Target, a MarR family winged helix-turn-helix transcriptional regulator from Actinomycetes: MGFLLGKAHRARKRAWEAELADLGLTAHQAALLRALTTEPGSGVRHLARTLGTDVMNVQRIAGTLIAAGLCVTTQDPADARRHPLHPTAEGNRLAKIVAHRAAASEENLSAVLGPQRYAAMVKGLQQLLAQDDPPPAREVTAQLRPEHSGSP

Starting design, a 66-residue helical minibinder: SEEEEEALFLARTVGRIYVAKLQEKGKSPTEAERLAREARAGMRRGEDERRLRRELNRALRALLNA

The predicted pose of the binder on its target:
């Protein structure tokens, strides 16, 4: 199981980065952009947890997106250490393009596996993650988790 | 058209992304713009994308038939 899971993940990541190649985005850059459009005003610590990476990597990726005009940061007047990130209009537009490609990529995977096998695999992966501490981050482009987790 | 607007948006936006990456690595603005144009042109070859997609589908079928 573990070897197959790792090999399948690396193959999926390579294919997804090929889908992003004409956009000039890595998978992490696309994931950060999508997280910002889902939760505008998020700080770097929250985004690091969401993406499953460290704060320094989020800051580096955010710096690239800011320089490209895709997001902005503001100083929080209530907390000088907090640097909320917001997508720009252009950032939101690019995120929509990424989302459409992510949906097409998931549809292709479902076609390759068949719909029932695809659904069973997703359910199995969700159960494995629920047994471990759920990682705060997933590739936004791999398909978003349900917005409602049903956690009372 | 929506397709033309998207193409113009991507041409502009992807260019800025590559320039930002190259300047982060210390390239001058002029060199960054030249390199970004070259890199972006190389990324539009459909053969590399199709090859990678075929490799993924082959690997997934092998996993399912094992």
């Amino acid at each position: 199981m573990g070897f197959l899971l790792g090999k399948a993940h690396r193959a999926r990541k390579r294919a997804w980065e090929a889908e992003l190649a004409d956009l000039g985005l890595t998978a992490h850059q696309a994931a950060l952009l999508r997280a910002l459009t889902t939760e505008p005003g998020s700080g770097v610590r929250h985004l690091a947890r969401t993406l499953g990476t460290d704060v320094m990597n989020v800051q580096r990726i955010a710096g690239t997106l800011i320089a490209a005009g895709l997001c902005v940061t503001t100083q929080d007047p209530a907390d000088a250490r907090r640097h909320p990130l917001h997508p720009t209009a252009e950032g939101n537009r690019l995120a929509k393009i990424v989302a459409h490609r992510a949906a097409a990529s998931e549809e292709n995977l479902s076609a390759v596996l068949g719909p029932q096998r695809y659904a069973a695999m997703v359910k199995g992966l969700q159960q494995l993650l629920a047994q471990d501490d759920p990682p705060p981050a997933r590739e936004v482009t791999a398909q978003l988790r349900p917005e409602h987790s049903g956690s009372p | 058209s929506e397709e033309e607007e998207e193409a113009l948006f991507l041409a502009r936006t992807v260019g800025r992304i590559y320039v930002a990456k190259l300047q982060e690595k210390g390239k001058s603005p002029t060199e960054a713009e030249r390199l970004a144009r070259e890199a972006r042109a190389g990324m539009r070859r459909g053969e590399d994308e199709r090859r990678l997609r075929r490799e993924l589908n082959r690997a997934l079928r092998a996993l399912l038939n094992a």

The site was a mostly helical surface of the target, contacted by binder helix 1. Early in that helix, E6 and L10 lay against target I97, and F9 against target E90, R93, L94 and I97. In the middle, V14 met target L23, I17 met target L25 and L70, Y18 met target G24, and R16 engaged target A68 and E90. Further along, A20 rested on target A67, K21 hydrogen-bonded to target G24 and Q29, and E24 to target T64. All structures and effects on binding described here came from prediction, and none from experiment. Each variant was made from, and compared with, the current lead, initially the starting design.

The F9L+V14A+I17E+L56F variant, modelled in complex with the target, was seemingly a weaker binder. No reliable binding arrangement emerged. Two hydrophobic side chains at the interface had shrunk, and I17E put a carboxylate where isoleucine had met target L25 and L70. Any of these could have been costly, as could L56F in helix 3, although L56 had made no consistent target contact.

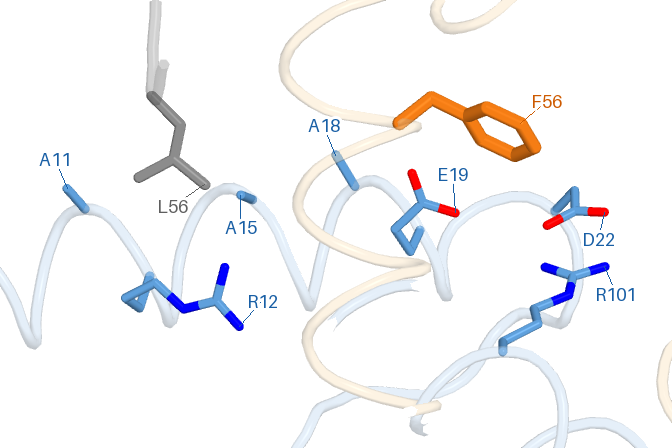
L56F overlaid on the earlier pose near target A15, A18 and E19, with the old side chain gray, the new one orange and target residues blue. Only one of the repeated predictions is pictured each time, with dashes for its possible hydrogen bonds; a bond that most other predictions lack is treated as absent in the text.

Predicted binding with T13V+R16K improved. V13, similar in size to threonine but nonpolar, kept light contact with target L70 and L94 and also brushed E90. K16 gave up the arginine's hydrogen bond to the target A68 backbone but retained the packing there and the salt bridge to target E90. Elsewhere, binder R12 and E5 formed salt bridges with target E90 and R93, respectively, and binder N57 hydrogen-bonded to the target A21 backbone. Neither replacement could be credited alone, and both were carried forward in the current lead.

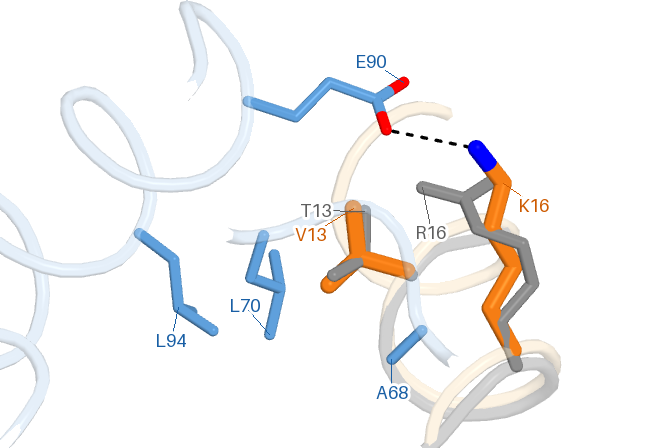
T13V and R16K beside target A68, L70, E90 and L94.

Per the model, K16T probably impaired recognition of the target severely. Lysine had lain across target A68 and paired with E90, whereas with threonine the binder could not be placed with confidence. Threonine is short and uncharged, so position 16 likely needed the reach and positive charge shared by lysine and arginine.

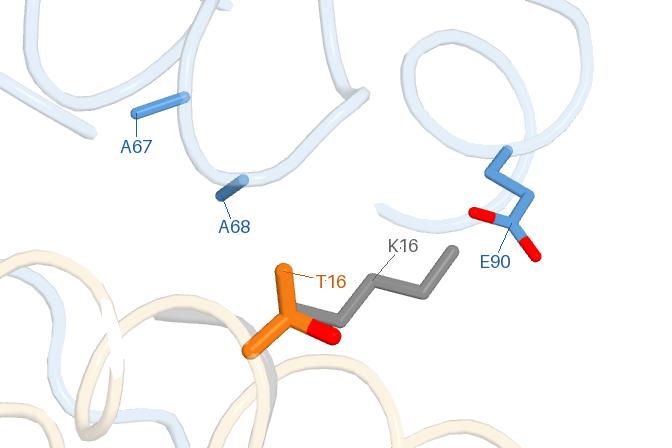
K16T overlaid on the earlier pose near target A67, A68 and E90.

The R12Q+K16L+E24L+R54L variant was predicted to be a much weaker binder. It yielded no dependable complex. The replacements removed both positive partners of target E90 and the hydrogen bond from binder E24 to target T64, while R54 had had no regular contact. The result fitted a need for positive charge near target E90 without isolating it.

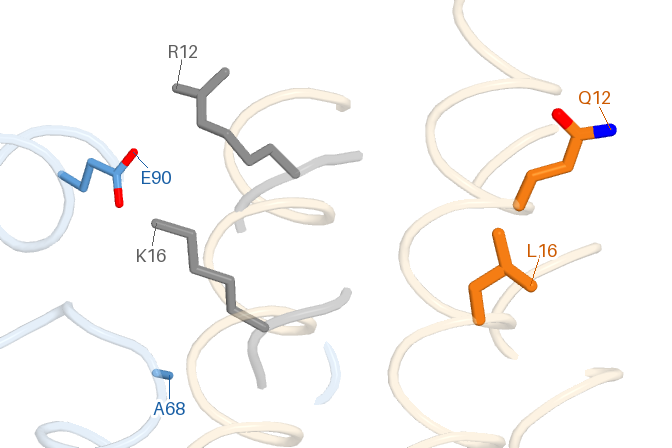
R12Q and K16L overlaid on the earlier pose near target A68 and E90.

Computed binding with E6Y+F9L+R12Q+V14T worsened sharply. The binding mode became uncertain. Glutamine could not preserve the salt bridge from position 12 to target E90, leucine offered less surface than the F9 ring, and threonine brought a hydroxyl toward target L23. E6Y also added bulk beside target I97, leaving several possible causes.

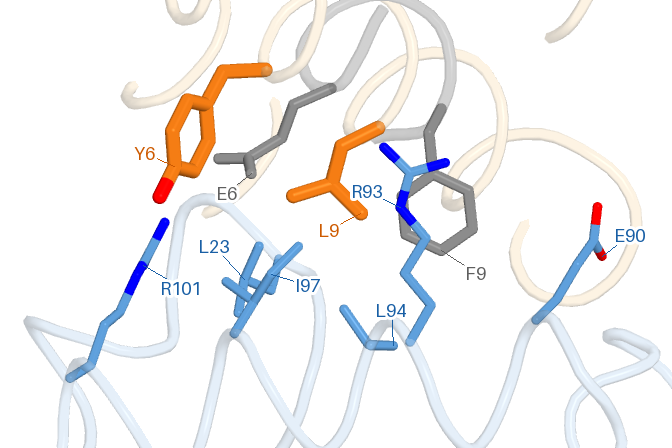
E6Y and F9L overlaid on the earlier pose near target E90, R93, L94 and I97.

According to the model, F9K+R12K probably caused a large loss of target recognition. No credible arrangement was found. R12K conserved the charge facing target E90, whereas F9K placed an amine where a ring had covered target L94 and I97, close to the positive R93. F9K was therefore the likelier cause on chemical grounds, although the two were not separated.

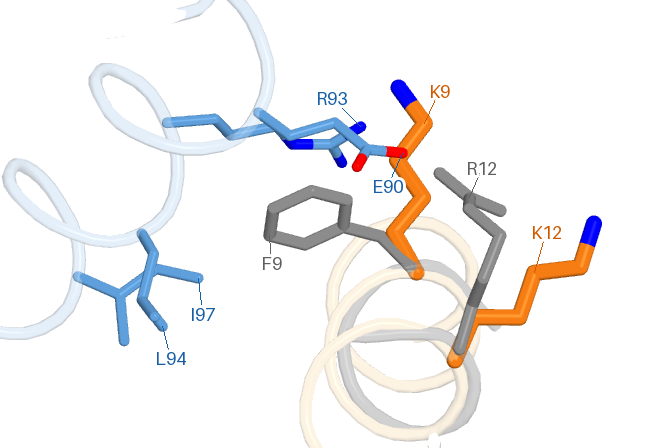
F9K and R12K overlaid on the earlier pose near target E90, R93, L94 and I97.

The M43I variant appeared to be a much stronger binder in the modelled complex. Position 43, in helix 2, made no sustained target contact as either residue, but binder V13 now packed against target L94 and binder K21 against target T64. The less flexible, branched isoleucine may have adjusted how the binder's helices fitted together and presented helix 1, though the contacts did not establish this. The variant became the current lead.

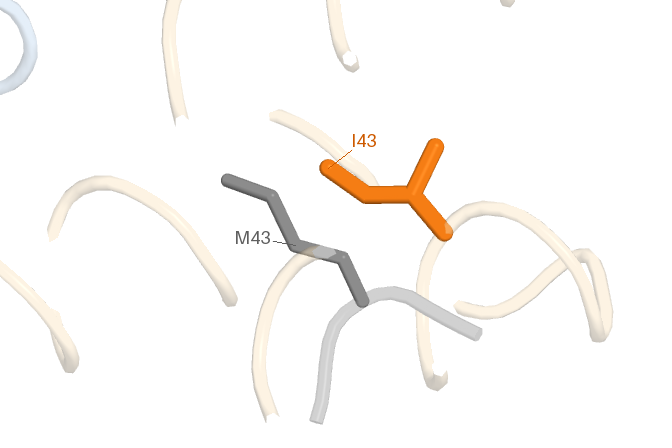
M43I, with no target residue near enough to be drawn.

Predicted binding with E5D+S28D+R40M+L60F improved. Position 5 only grazed target R93 before and after, and the other three, in a loop and in helices 2 and 3, stayed out of regular contact. Binder V13 lost its packing on target L70 and L94, and binder N57 its hydrogen bond to target A21, so the contacts did not explain the gain. All four replacements were kept in the current lead.

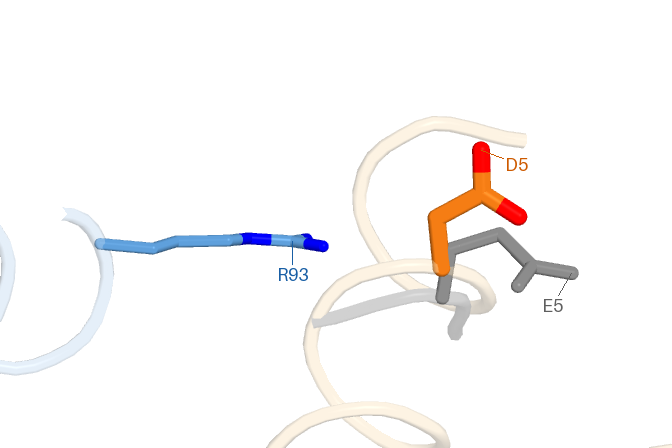
E5D beside target R93.

In the model, E6Q+R12H+A20M+R53E probably impaired recognition to a large degree. Q6 still lay against target I97, but H12 offered target E90 a hydrogen bond in place of a salt bridge. M20 touched target A67 without A68, and binder E24 no longer packed on target T64. In helix 3, R53E removed a salt bridge to target D22, along with a close approach to the like-charged target R101. New contacts from binder Y18 to target A21 and binder K21 to target G24 evidently did not compensate.

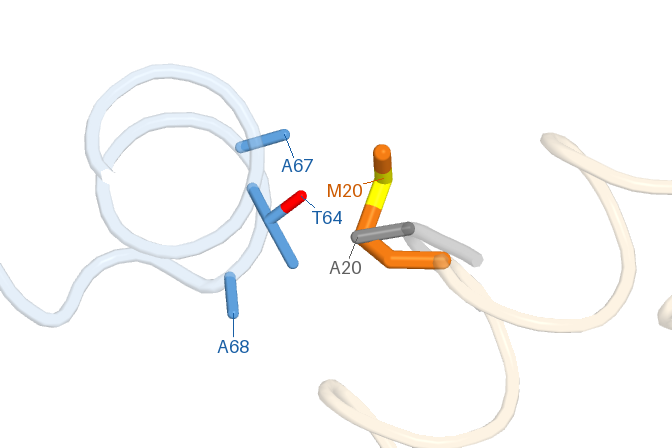
A20M beside target T64, A67 and A68.

The E6Q variant was seemingly no different as a binder when modelled with the target. Glutamate had packed against target I97, and glutamine made lighter contact with I97 and R93. The negative charge at position 6 thus seemed dispensable, and E6Q was unlikely to explain the preceding loss. The current lead retained E6.

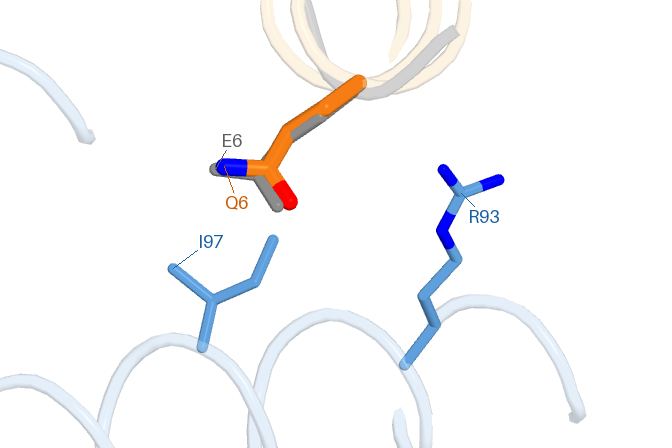
E6Q beside target R93 and I97.

Computed binding with V14F+R53K worsened. F14 extended the valine's contact with target L23 to D22 and G24, and K53 kept the salt bridge to target D22 while also packing against it. Binder V13 regained packing on target L70, but binder N57 lost its packing on target D22. Broader contact brought no benefit, possibly because the ring crowded the turn around target G24, although R53K could also have contributed.

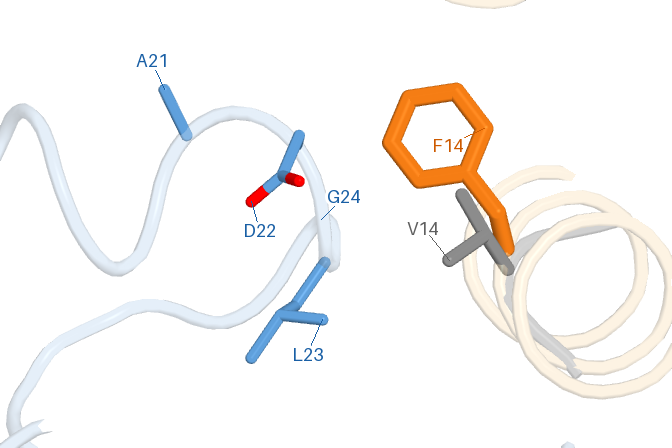
V14F beside target A21, D22, L23 and G24.

Per the model, E6F+F9L+R12F+V13A probably damaged recognition heavily. The binder found no well-defined position. Side chains shrank at positions 9 and 13, both facing target L94, and the salt bridge from R12 to target E90 was removed. New rings at positions 6 and 12 apparently could not make up for these changes.

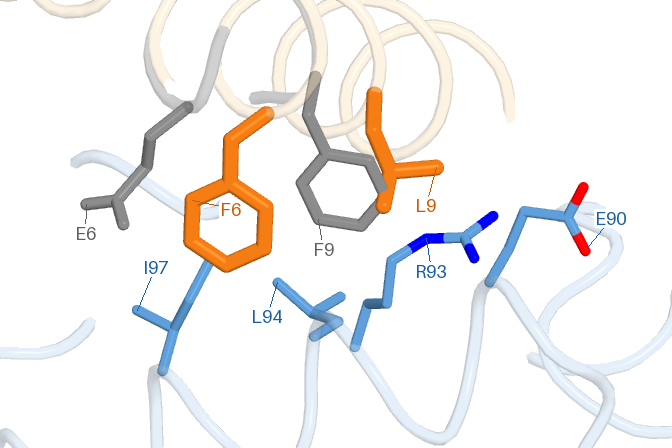
E6F and F9L near target E90, R93, L94 and I97.

The A20E+E24N variant, as modelled, looked to be a far weaker binder. Alanine had fitted against target A67 and A68, whereas E20 lay on T64 and A67. The shorter N24 only skimmed target T64, losing the glutamate's hydrogen bond and packing. A larger, charged residue against the target's alanines and reduced reach at position 24 were both plausible causes.

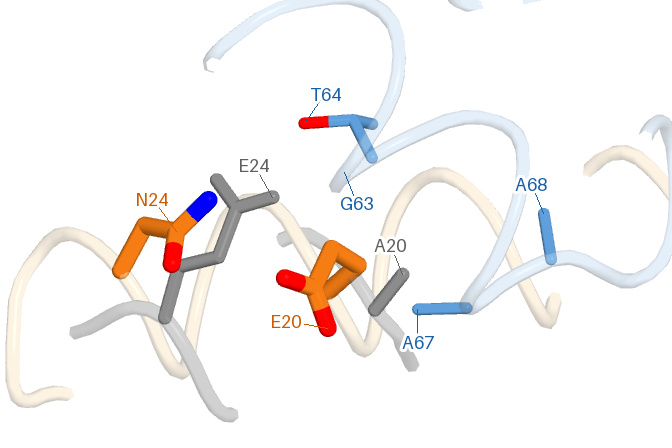
A20E and E24N beside target G63, T64, A67 and A68.

Predicted binding with L10V+I17R+A20I+E24Y fell steeply. No trustworthy complex was obtained. I17R directed a charge at target L25 and L70, as I17E had done with the opposite sign, and both variants were consistent with a hydrophobic preference there. However, this one also shortened the side chain facing target I97, enlarged position 20 and replaced the glutamate bonded to target T64.

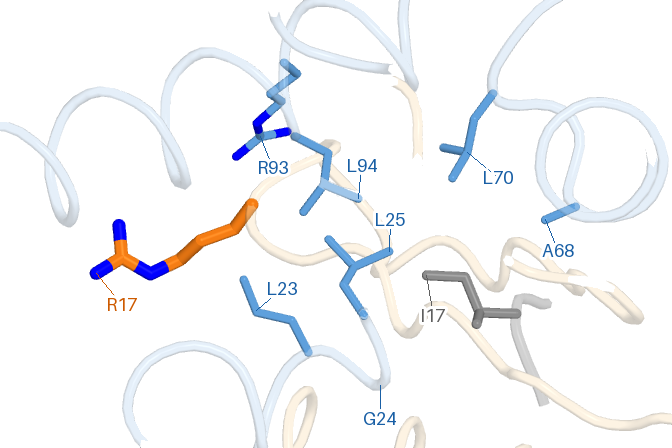
I17R overlaid on the earlier pose near target L23, G24, L25 and L70.

The model indicated that V13K probably impaired recognition greatly. Valine had only lightly touched target L70, E90 and L94. Lysine packed on L70 and E90, formed a salt bridge with E90 and hydrogen-bonded to the target A68 backbone. Yet binder K16 lost its own salt bridge to target E90, binder E24 lost both contacts with target T64, and binder R50 came near the like-charged target R101. Despite added contacts from binder R53 and N57, the lysine seemed to compete with K16 and disturb the seating of helix 1.

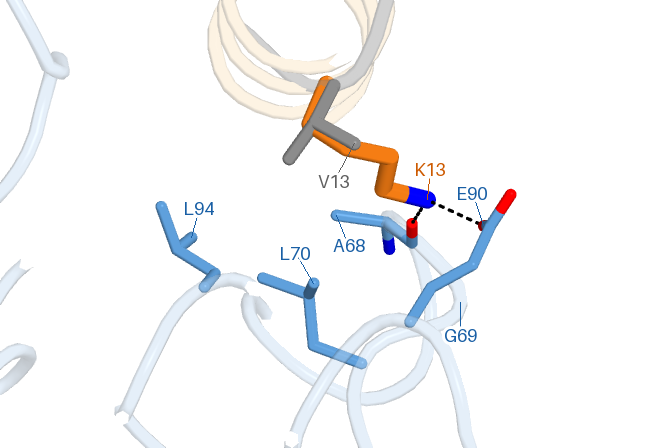
V13K beside target A68, L70, E90 and L94.

The R12H+K16T variant was, by prediction, a much weaker binder. Its placement on the target was unresolved. Both residues that had formed salt bridges with target E90 were replaced, and histidine is shorter than arginine and mostly neutral. Since K16T alone had caused a large loss in an earlier lead, this revealed little about R12H.

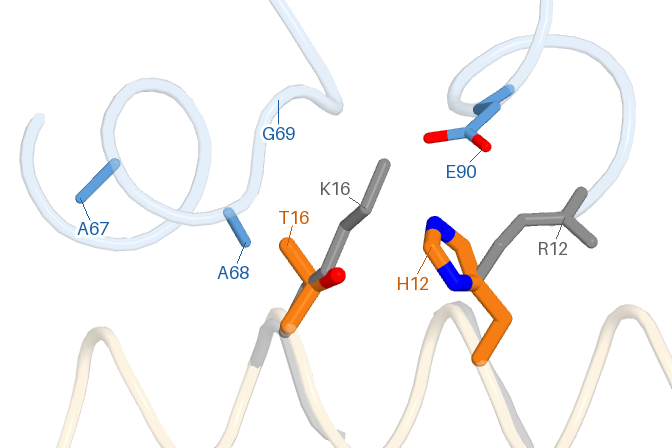
R12H and K16T overlaid on the earlier pose near target A67, A68 and E90.

Modelled binding with F9E worsened. The ring's packing against target E90, R93, L94 and I97 gave way to a carboxylate close to the like-charged E90. Binder E6 and N57 also lost packing, on target I97 and D22 respectively. The complex persisted, with new contacts from binder I17, Y18 and K21 to target A68, A21 and Q29, but lost hydrophobic coverage and charge repulsion likely outweighed them.

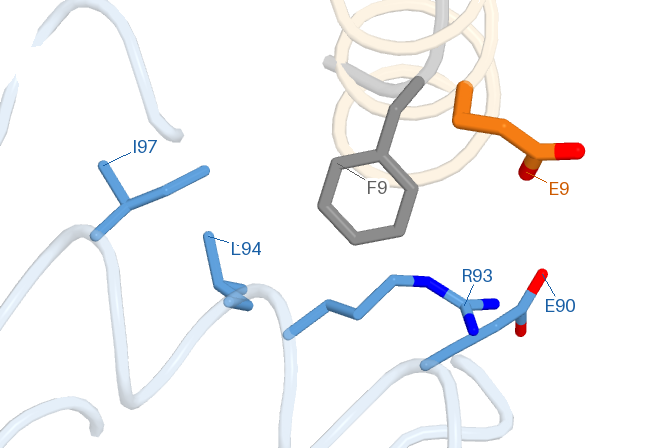
F9E beside target E90, R93, L94 and I97.

Per the model, F9D+A20M probably weakened recognition drastically. No convincing binding geometry remained. Aspartate, like glutamate, substituted an acid for the ring near target E90, while methionine added bulk where alanine had met target A67 and A68. The loss exceeded that with F9E, which could reflect the shorter acid, the methionine or both.

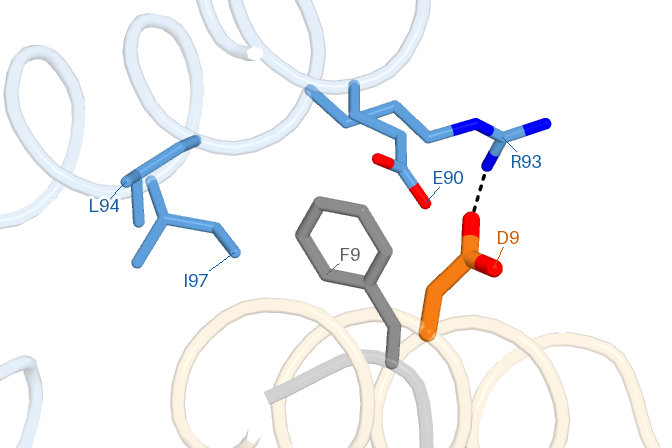
F9D near target E90, R93, L94 and I97.

The A20M variant, modelled with the target, was seemingly a far weaker binder. Methionine still contacted target A67 and A68, but binder E24 lost its packing on target T64, as it had in the four-replacement variant containing A20M. The longer side chain may have held this end of helix 1 away from the target. A20M alone could therefore account for a large loss in both earlier variants that carried it.

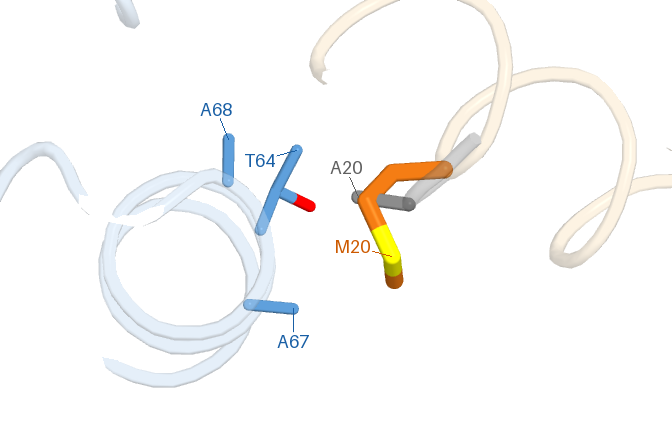
A20M beside target T64, A67 and A68.

The best design overall combined T13V+R16K, M43I and E5D+S28D+R40M+L60F. It was predicted, with a confidently modelled interface, to bind much better than the starting design.

Final design: SEEEDEALFLARVVGKIYVAKLQEKGKDPTEAERLAREAMAGIRRGEDERRLRRELNRAFRALLNA

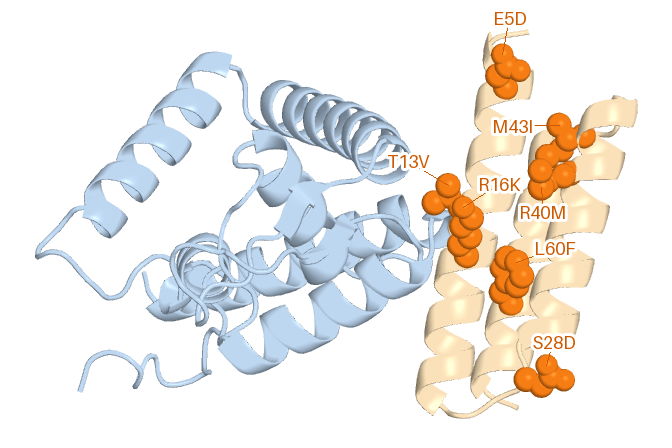
The whole final complex, with the target pale blue, the binder pale orange and side chains differing from the start shown as orange spheres.

The predictions favored a binder that laid nonpolar side chains of helix 1 along the target: F9 over target L94 and I97, L10 against target I97, V14 against target L23, and I17 against target L25 and L70. Long, positive side chains at binder positions 12 and 16 suited target E90, while small residues suited position 13 and, especially, position 20 opposite target A67 and A68. At the edges, binder K21 and E24 hydrogen-bonded to target G24 and T64, and binder R53 and N57 engaged target D22. Position 6 tolerated glutamine, and isoleucine at position 43 helped from outside the interface.

The clearest things to avoid, according to the predictions, were glutamate at position 9, lysine at 13, threonine at 16 and methionine at 20, each unfavorable on its own. Charge at position 17, a ring at 14 and replacement of R12 or E24 were disfavored less conclusively, having appeared only in combinations. This target seemed to reward a closely seated helix more than added bulk or extra contacts.